Minibinder mutants against a seed plant ACB domain-containing protein

The target is an ACB domain-containing protein from Spermatophyta.

Target sequence: MALKEEFEEHVDKAKTLPESKLTDDNKLKLYGLYKQATGGSISDTTVPAMFDNLKEKAKWNAWKAVEWKSQEEARKDYITMVKQLLAAAAASSSR

Starting binder sequence: SIFDIPLSGQPYYDRILGELLRQVIENPNLSEDEVMDIAYRLASQLESEILKEVLINNGKEIVAILRERRRRAQ

Backbone model:
């Protein structure tokens, strides 16, 4: 399966992750990798102001943390992280 | 959607940011190091590493504001 197709498959699979099984960091890390995999350069975006709401600041920081990755690396890391989170969610449900 | 990310840490972050701002406002002679020390201590109460980073960055922005105001007062 081509990397882009596998990435898109895992974007869909991530929607099945129950919100109760995700930490704030896991949600934000998936967002950052998604933006790096699909977005343009973060350097073309507006830096959030100090008093912008937390969600926008946290999302921007999560993307900034992975800006050094290529789109290809971000797709691979997103797929890996979704697989890991799905496996962890399945393990906790079967207990 | 993935763009609408509810953050379970938001109420804790909001309270802690408010405390950081309160301390700076009520203690206008804090040194830059004291502001950052307060920011790091308050950030340690958050579970999320990314939310800690946001709070620490707010501390750095506060320091930059204080530095500029003190420069203008000279």
């Amino acid at each position: 399966m081509a990397l882009k197709e596998e990435f898109e498959e895992h974007v869909d699979k991530a929607k099945t992750l129950p919100e109760s099984k995700l930490t704030d960091d896991n949600k934000l890390k998936l967002y950052g990798l998604y933006k790096q995999a699909t977005g343009g350069s973060i350097s073309d975006t507006t830096v959030p102001a100090m008093f912008d709401n937390l969600k926008e600041k946290a999302k921007w920081n999560a993307w900034k943390a992975v800006e050094w990755k290529s789109q290809e690396e971000a797709r691979k890391d997103y797929i890996t992280m979704v697989k890991q989170l799905l496996a962890a969610a399945a393990a906790s449900s079967s207990r | 959607s993935i763009f609408d990310i509810p953050l379970s840490g938001q109420p804790y972050y909001d309270r802690i940011l408010g405390e950081l701002l309160r301390q700076v406002i009520e203690n206008p002679n804090l040194s830059e190091d004291e502001v950052m020390d307060i920011a790091y201590r308050l950030a340690s109460q958050l579970e999320s590493e990314i939310l800690k980073e946001v709070l620490i960055n707010n501390g750095k922005e506060i320091v930059a504001i204080l530095r500029e105001r003190r420069r203008r007062a000279q």

No experimental data stand behind the structures or binding outcomes here; all are computed predictions.

With E53N/V54H in place, the binder is predicted to fall far short of the reference, meaning the best design so far, here the starting sequence. Binder Val54, in helix 3, packs against target Leu54, Lys57 and Ala58, while binder Glu53 only grazes target Asn61. The mutant cannot be placed reliably on the target. A bulky, polar histidine may fit the valine's site poorly, though the two mutations are not separated.

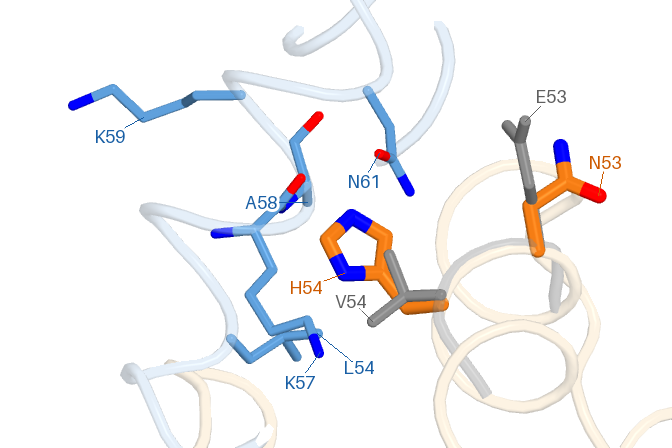
E53N/V54H overlaid on the reference pose near target Leu54, Lys57, Ala58 and Asn61, with old side chains gray, new ones orange and target residues blue. These views use one predicted model apiece and draw its polar contacts as dashes; the text counts only contacts that most of the models share.

The L7F/Q10E mutant's predicted binding underperforms the reference. Leu7, in the binder's N-terminal loop, lies against target Asp24, Leu28, Leu54 and Lys55; phenylalanine keeps these contacts except for Leu54. In helix 1, Glu10 forms a salt bridge with target Lys55 but gives up the packing that Gln10 had on Leu54. The new charge pair apparently does not make up for the lost hydrophobic contact.

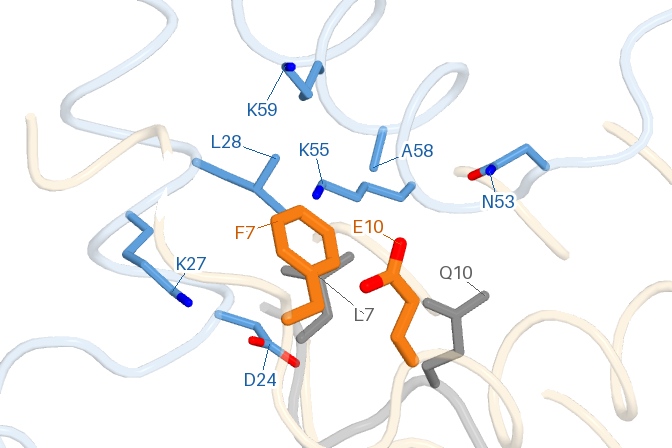
L7F/Q10E with target Asp24, Leu28 and Lys55.

The model says V54Y greatly weakens the interface, and it finds no dependable bound arrangement. This mutant isolates binder position 54. Valine sits close against the target helix bearing Leu54, Lys57 and Ala58, and there is probably no room for an aromatic ring.

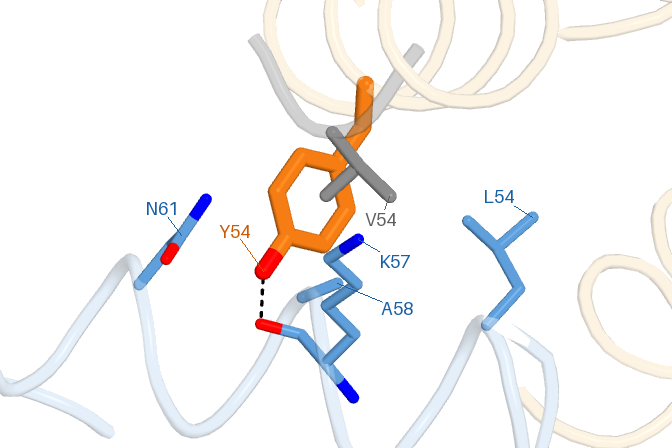
V54Y with target Leu54, Lys57, Ala58 and Asn61.

Under F3H/I5M, the interface is expected to become stronger, and this mutant becomes the reference. In the N-terminal loop, Phe3 packed on target Tyr31 and made a backbone hydrogen bond to Lys59. His3 instead touches Tyr31, Tyr34 and Tyr78 and hydrogen bonds to Tyr78, as suits a polar ring among tyrosines. Ile5 lay against target Lys27, Tyr31 and Lys59, whereas the longer, flexible Met5 reaches Glu19, Leu22 and Lys27. Either mutation, or both, may supply the gain.

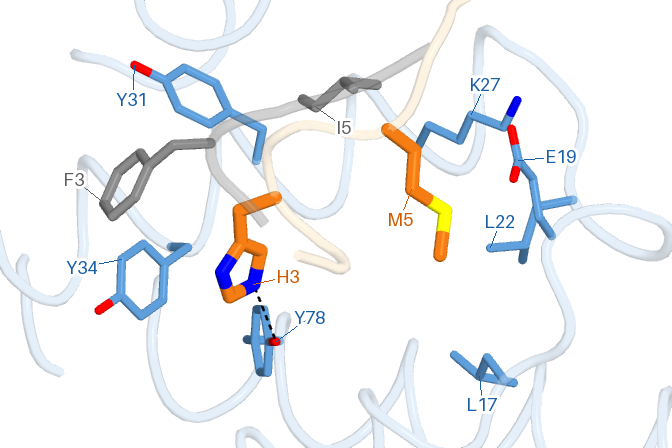
F3H/I5M with target Glu19, Leu22, Lys27, Tyr31, Tyr34 and Tyr78.

When E49F is introduced into the reference, predicted binding is weakened. Binder residue 49, at the start of helix 3, hydrogen bonds to target Asp25 through its backbone both before and after. The ring finds nothing to pack against, and binder Leu7 and Gln10 slip off target Leu54. Losing the negative charge may also matter, since acidic residues tend to stabilize the first turn of a helix.

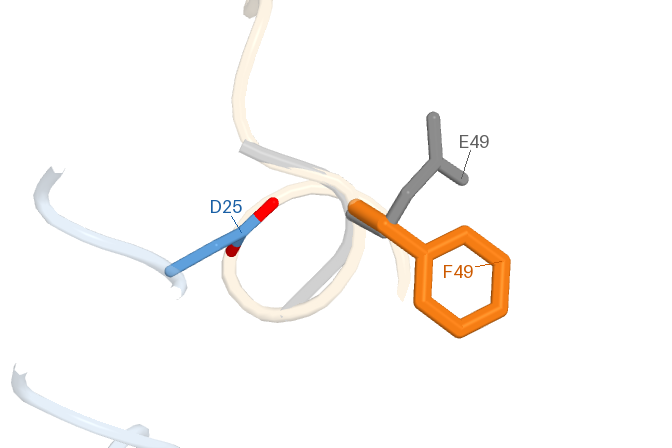
E49F with target Asp25.

I50L/N57F modifies helix 3 of the binder, and its computed affinity falls. Leu50 keeps the backbone hydrogen bond to target Asp25 and the packing on Leu28, but lacks isoleucine's contact with Ala58. Binder Asn57 hardly reached target Asn61, whereas Phe57 packs on target Val47 and Lys57. Isoleucine's shape may matter more than this added surface, but the pair leaves the cause open.

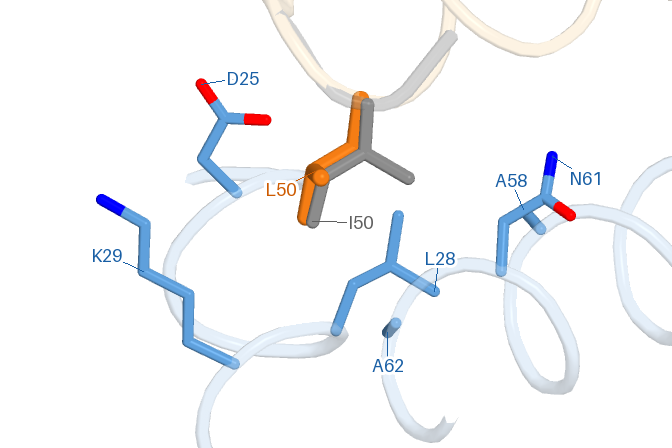
I50L with target Asp25, Leu28 and Ala58.

With P6E/E49V in place, the binder appears to bind far more weakly than the reference. Both positions keep their backbone hydrogen bonds, residue 6 to target Lys27 and residue 49 to Asp25. However, Glu6 lacks proline's packing on target Glu19, and binder Asp4 loses its salt bridge and backbone bond to target Lys55. A loosened loop and the missing charge at position 49 could both contribute.

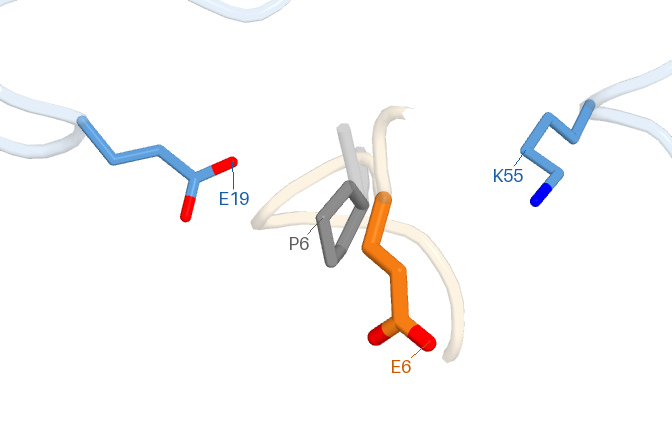
P6E with target Glu19 and Lys55.

The P6K mutant's modelled binding falls far below that of the reference. Lysine keeps the backbone bond to target Lys27 but also loses the packing on Glu19, despite its complementary charge. The loop rearranges, with binder Ile2 leaving target Leu17 and His3 leaving Tyr31. Since designs with either charge here fare badly, the likely need is for proline's ring, which restrains the backbone.

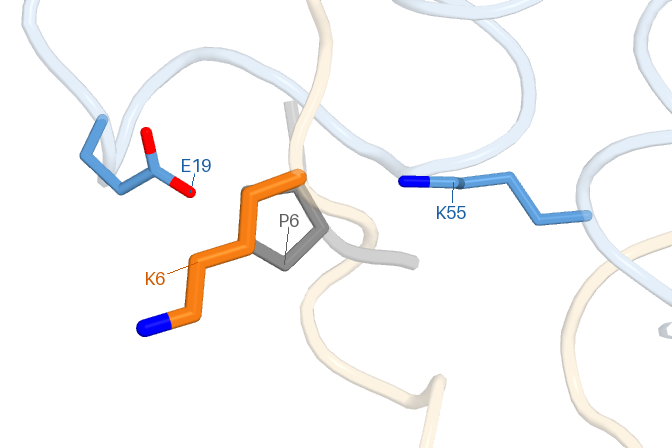
P6K with target Glu19 and Lys55.

According to the model, P6V/L7V severely weakens the interface, leaving no reliable binding pose. The mutant removes the loop's proline and shortens the neighboring side chain that reached target Leu28 and Leu54. Proline loss alone could account for this, so the cost of Val7 is unknown.

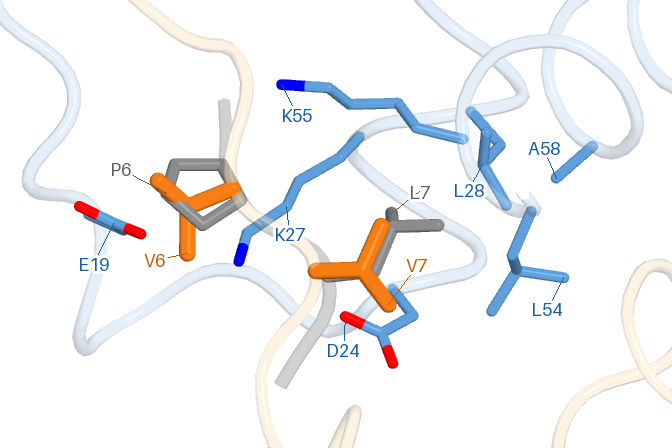
P6V/L7V overlaid on the reference pose near target Glu19, Lys27, Leu28 and Leu54.

Under L51I, the predicted interface becomes neither stronger nor weaker, and the reference keeps Leu51. In helix 3, isoleucine retains leucine's packing on target Leu54 and adds Leu28, while binder Leu7 loses touch with Leu54. The site seems to accept either branched hydrophobic residue, with contacts redistributed.

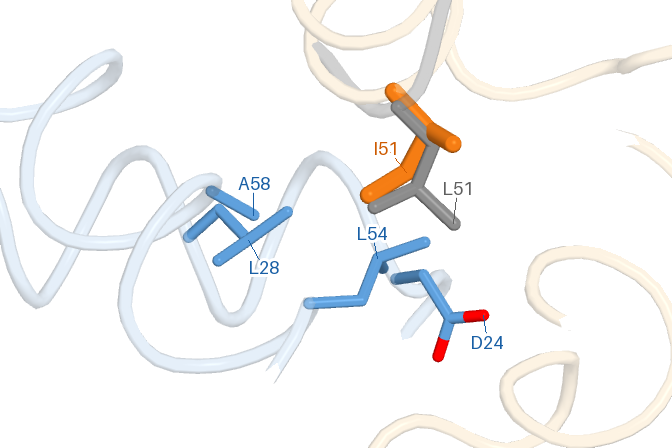
L51I with target Leu28 and Leu54.

When L51P is introduced, predicted binding is drastically weakened, and the binder has no trustworthy placement. Proline offers less reach toward target Leu54 than leucine or isoleucine. It also lacks a backbone NH and may distort the start of helix 3, where binder residues 49 and 50 bond to target Asp25.

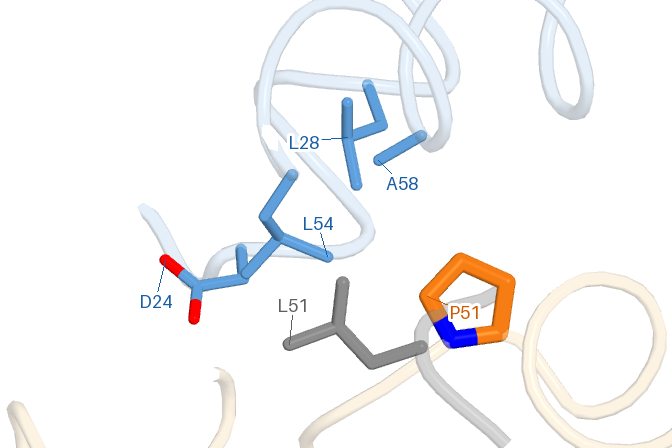
L51P overlaid on the reference pose near target Leu28, Leu54 and Ala58.

Y13K alters helix 1, and the binder's expected affinity falls sharply. Tyr13 packed on target Leu54, whereas Lys13 forms a salt bridge with Asp24. At the same time, binder Ser8 and Gly9 lose hydrogen bonds to Asp24. An exposed salt bridge seems a poor exchange for the aromatic packing and the bonds it displaces.

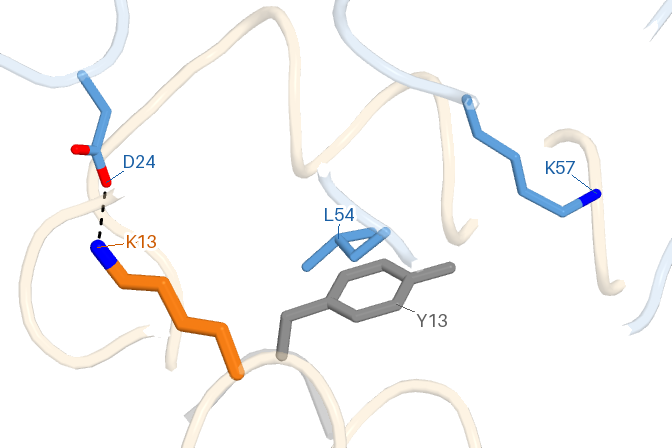
Y13K with target Asp24, Leu54 and Lys57.

With E49R in place, the binder is predicted to underperform the reference by a wide margin. The backbone bond to target Asp25 survives, but arginine brings a positive charge close to target Lys29. Repulsion would explain why this costs more than neutral phenylalanine did, and every replacement of Glu49 so far fits a preference for an acidic residue.

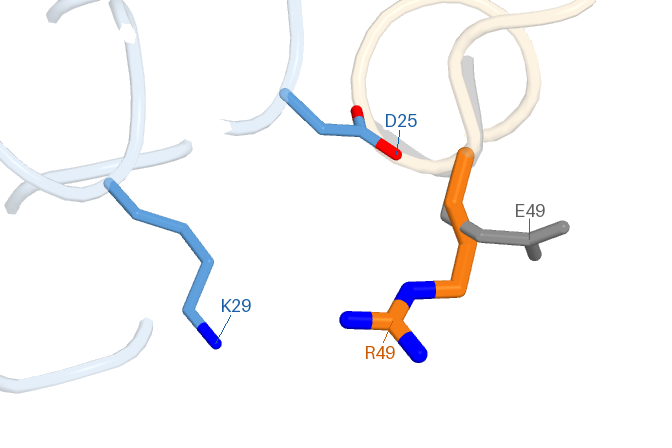
E49R with target Asp25 and Lys29.

The H3N/M5T mutant's computed binding is much poorer than the reference's. Asn3 still touches target Tyr31 and Tyr34 but loses both the packing and the hydrogen bond with Tyr78. Thr5 keeps target Glu19 and Lys27 and gains a backbone bond to Lys55, yet no longer reaches Leu22. These smaller polar side chains probably fill the site too sparsely.

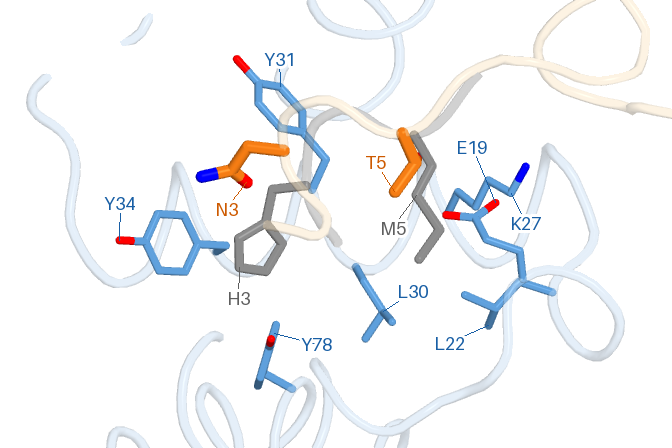
H3N/M5T with target Leu22, Lys27, Tyr31, Tyr34 and Tyr78.

The model says L7Y/S48Q greatly weakens the interface, and it cannot settle on a bound pose. Tyrosine may be too large and polar for the space Leu7 occupies between target Leu28 and Leu54. Glutamine replaces the short Ser48 side chain, which hydrogen bonded to target Asp25 just ahead of helix 3. Either change could be responsible.

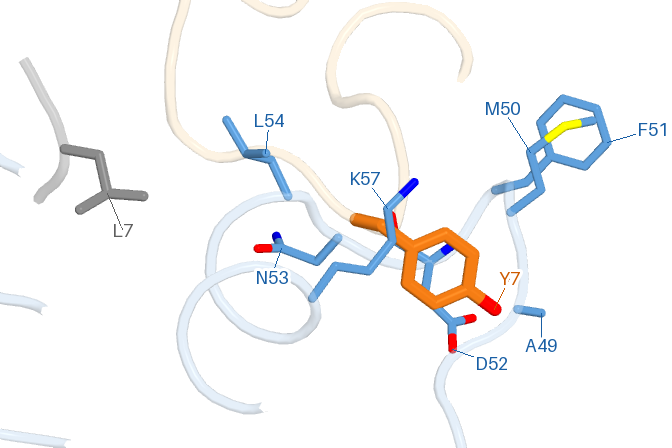
L7Y overlaid on the reference pose near target Asn53, Leu54 and Lys57.

Under L7N/V54I, the interface is expected to become far weaker, again without a credible pose. Asparagine puts a polar amide where Leu7 met the target's leucines, and isoleucine adds bulk where Val54 met target Lys57, Ala58 and Asn61. Crowding would fit the histidine and tyrosine results at binder position 54, but Asn7 might be enough by itself.

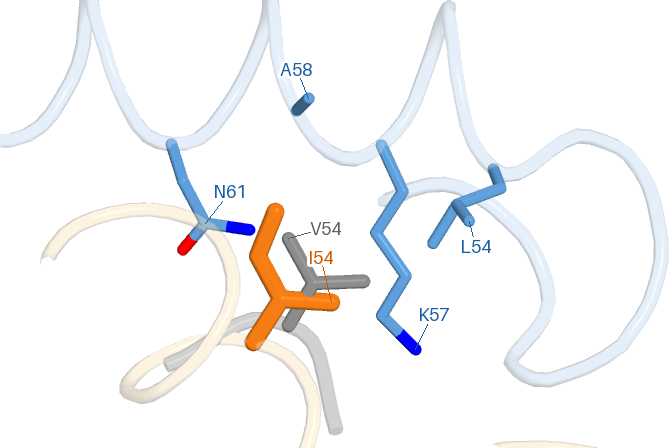
V54I with target Leu54, Lys57, Ala58 and Asn61.

When S8K is introduced, predicted binding is left essentially unchanged, and the reference retains Ser8. This loop residue keeps its backbone hydrogen bond to target Asp24. Its side chain trades serine's bond to Asp24 for one from lysine to the backbone of target Leu22, suggesting some freedom in the choice of polar residue.

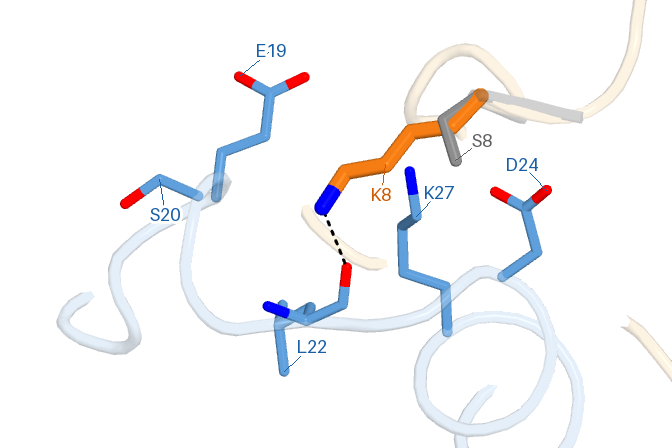
S8K with target Leu22, Asp24 and Lys27.

G9E modifies the start of helix 1, and the binder's predicted affinity rises, making this mutant the reference. Glu9 keeps glycine's backbone bond to target Asp24 but places a like charge beside it, while the side-chain bond of binder Ser8 moves from Asp24 to target Lys27. The contacts do not readily explain the gain. Glutamate may stabilize the helix's first turn better than flexible glycine.

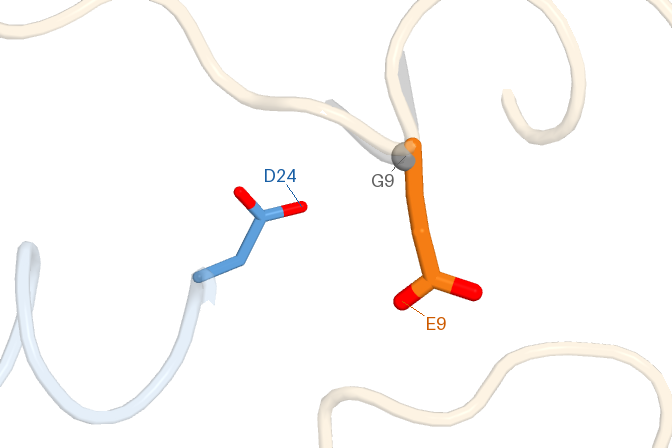
G9E with target Asp24.

With H3F/M5S in place, the binder appears in the model to underperform the reference. Phe3 packs on target Leu30, Tyr31 and Tyr34 and bonds through its backbone to Lys59, but misses Tyr78. Ser5 hydrogen bonds to target Lys27 and Lys55 but misses Leu22, and binder Asp4 loses its salt bridge to Lys55. As with H3N/M5T, the decline accompanies loss of both Tyr78 and Leu22, so their contributions remain unseparated.

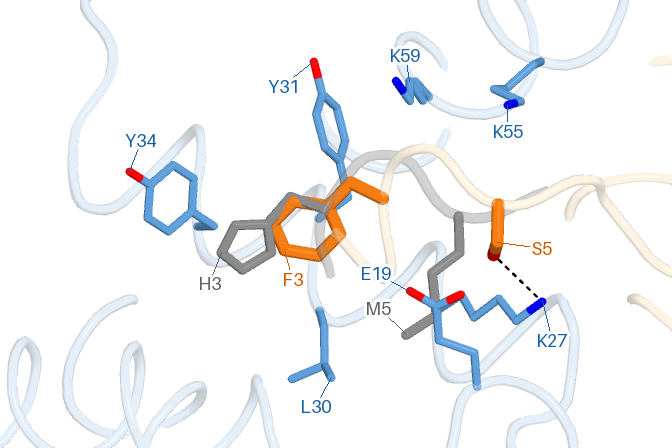
H3F/M5S with target Lys27, Leu30, Tyr31, Tyr34, Lys55 and Lys59.

The best design overall carries F3H/I5M/G9E. It is predicted to bind far better than the starting binder, with a confidently modelled interface.

Final binder sequence: SIHDMPLSEQPYYDRILGELLRQVIENPNLSEDEVMDIAYRLASQLESEILKEVLINNGKEIVAILRERRRRAQ

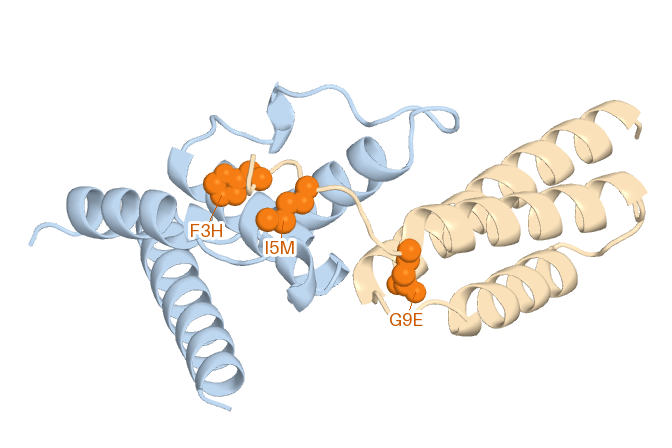
The final complex, with the target pale blue, the binder pale orange and side chains that differ from the start as orange spheres.

The predictions favor a binder that covers target Leu28, Leu54 and Ala58 with well-fitted side chains: Leu7, Tyr13, Ile50, leucine or isoleucine at 51, and a compact Val54. In the N-terminal loop, they favor His3 among the target's tyrosines together with Met5 reaching Leu22, and Pro6 beside them. Target Asp24 and Asp25 take backbone hydrogen bonds from binder residues 8 and 9 and residues 49 and 50, respectively. Glutamate is preferred at binder positions 9 and 49, while position 8 accepts serine or lysine.

The modelled results argue against an aromatic ring at binder position 54, proline at 51, positive charge near target Lys29, replacing Pro6, and trading packing on target Leu54 for a salt bridge. They also discourage replacing Leu7 or shrinking residues 3 and 5, although that evidence comes only from double mutants.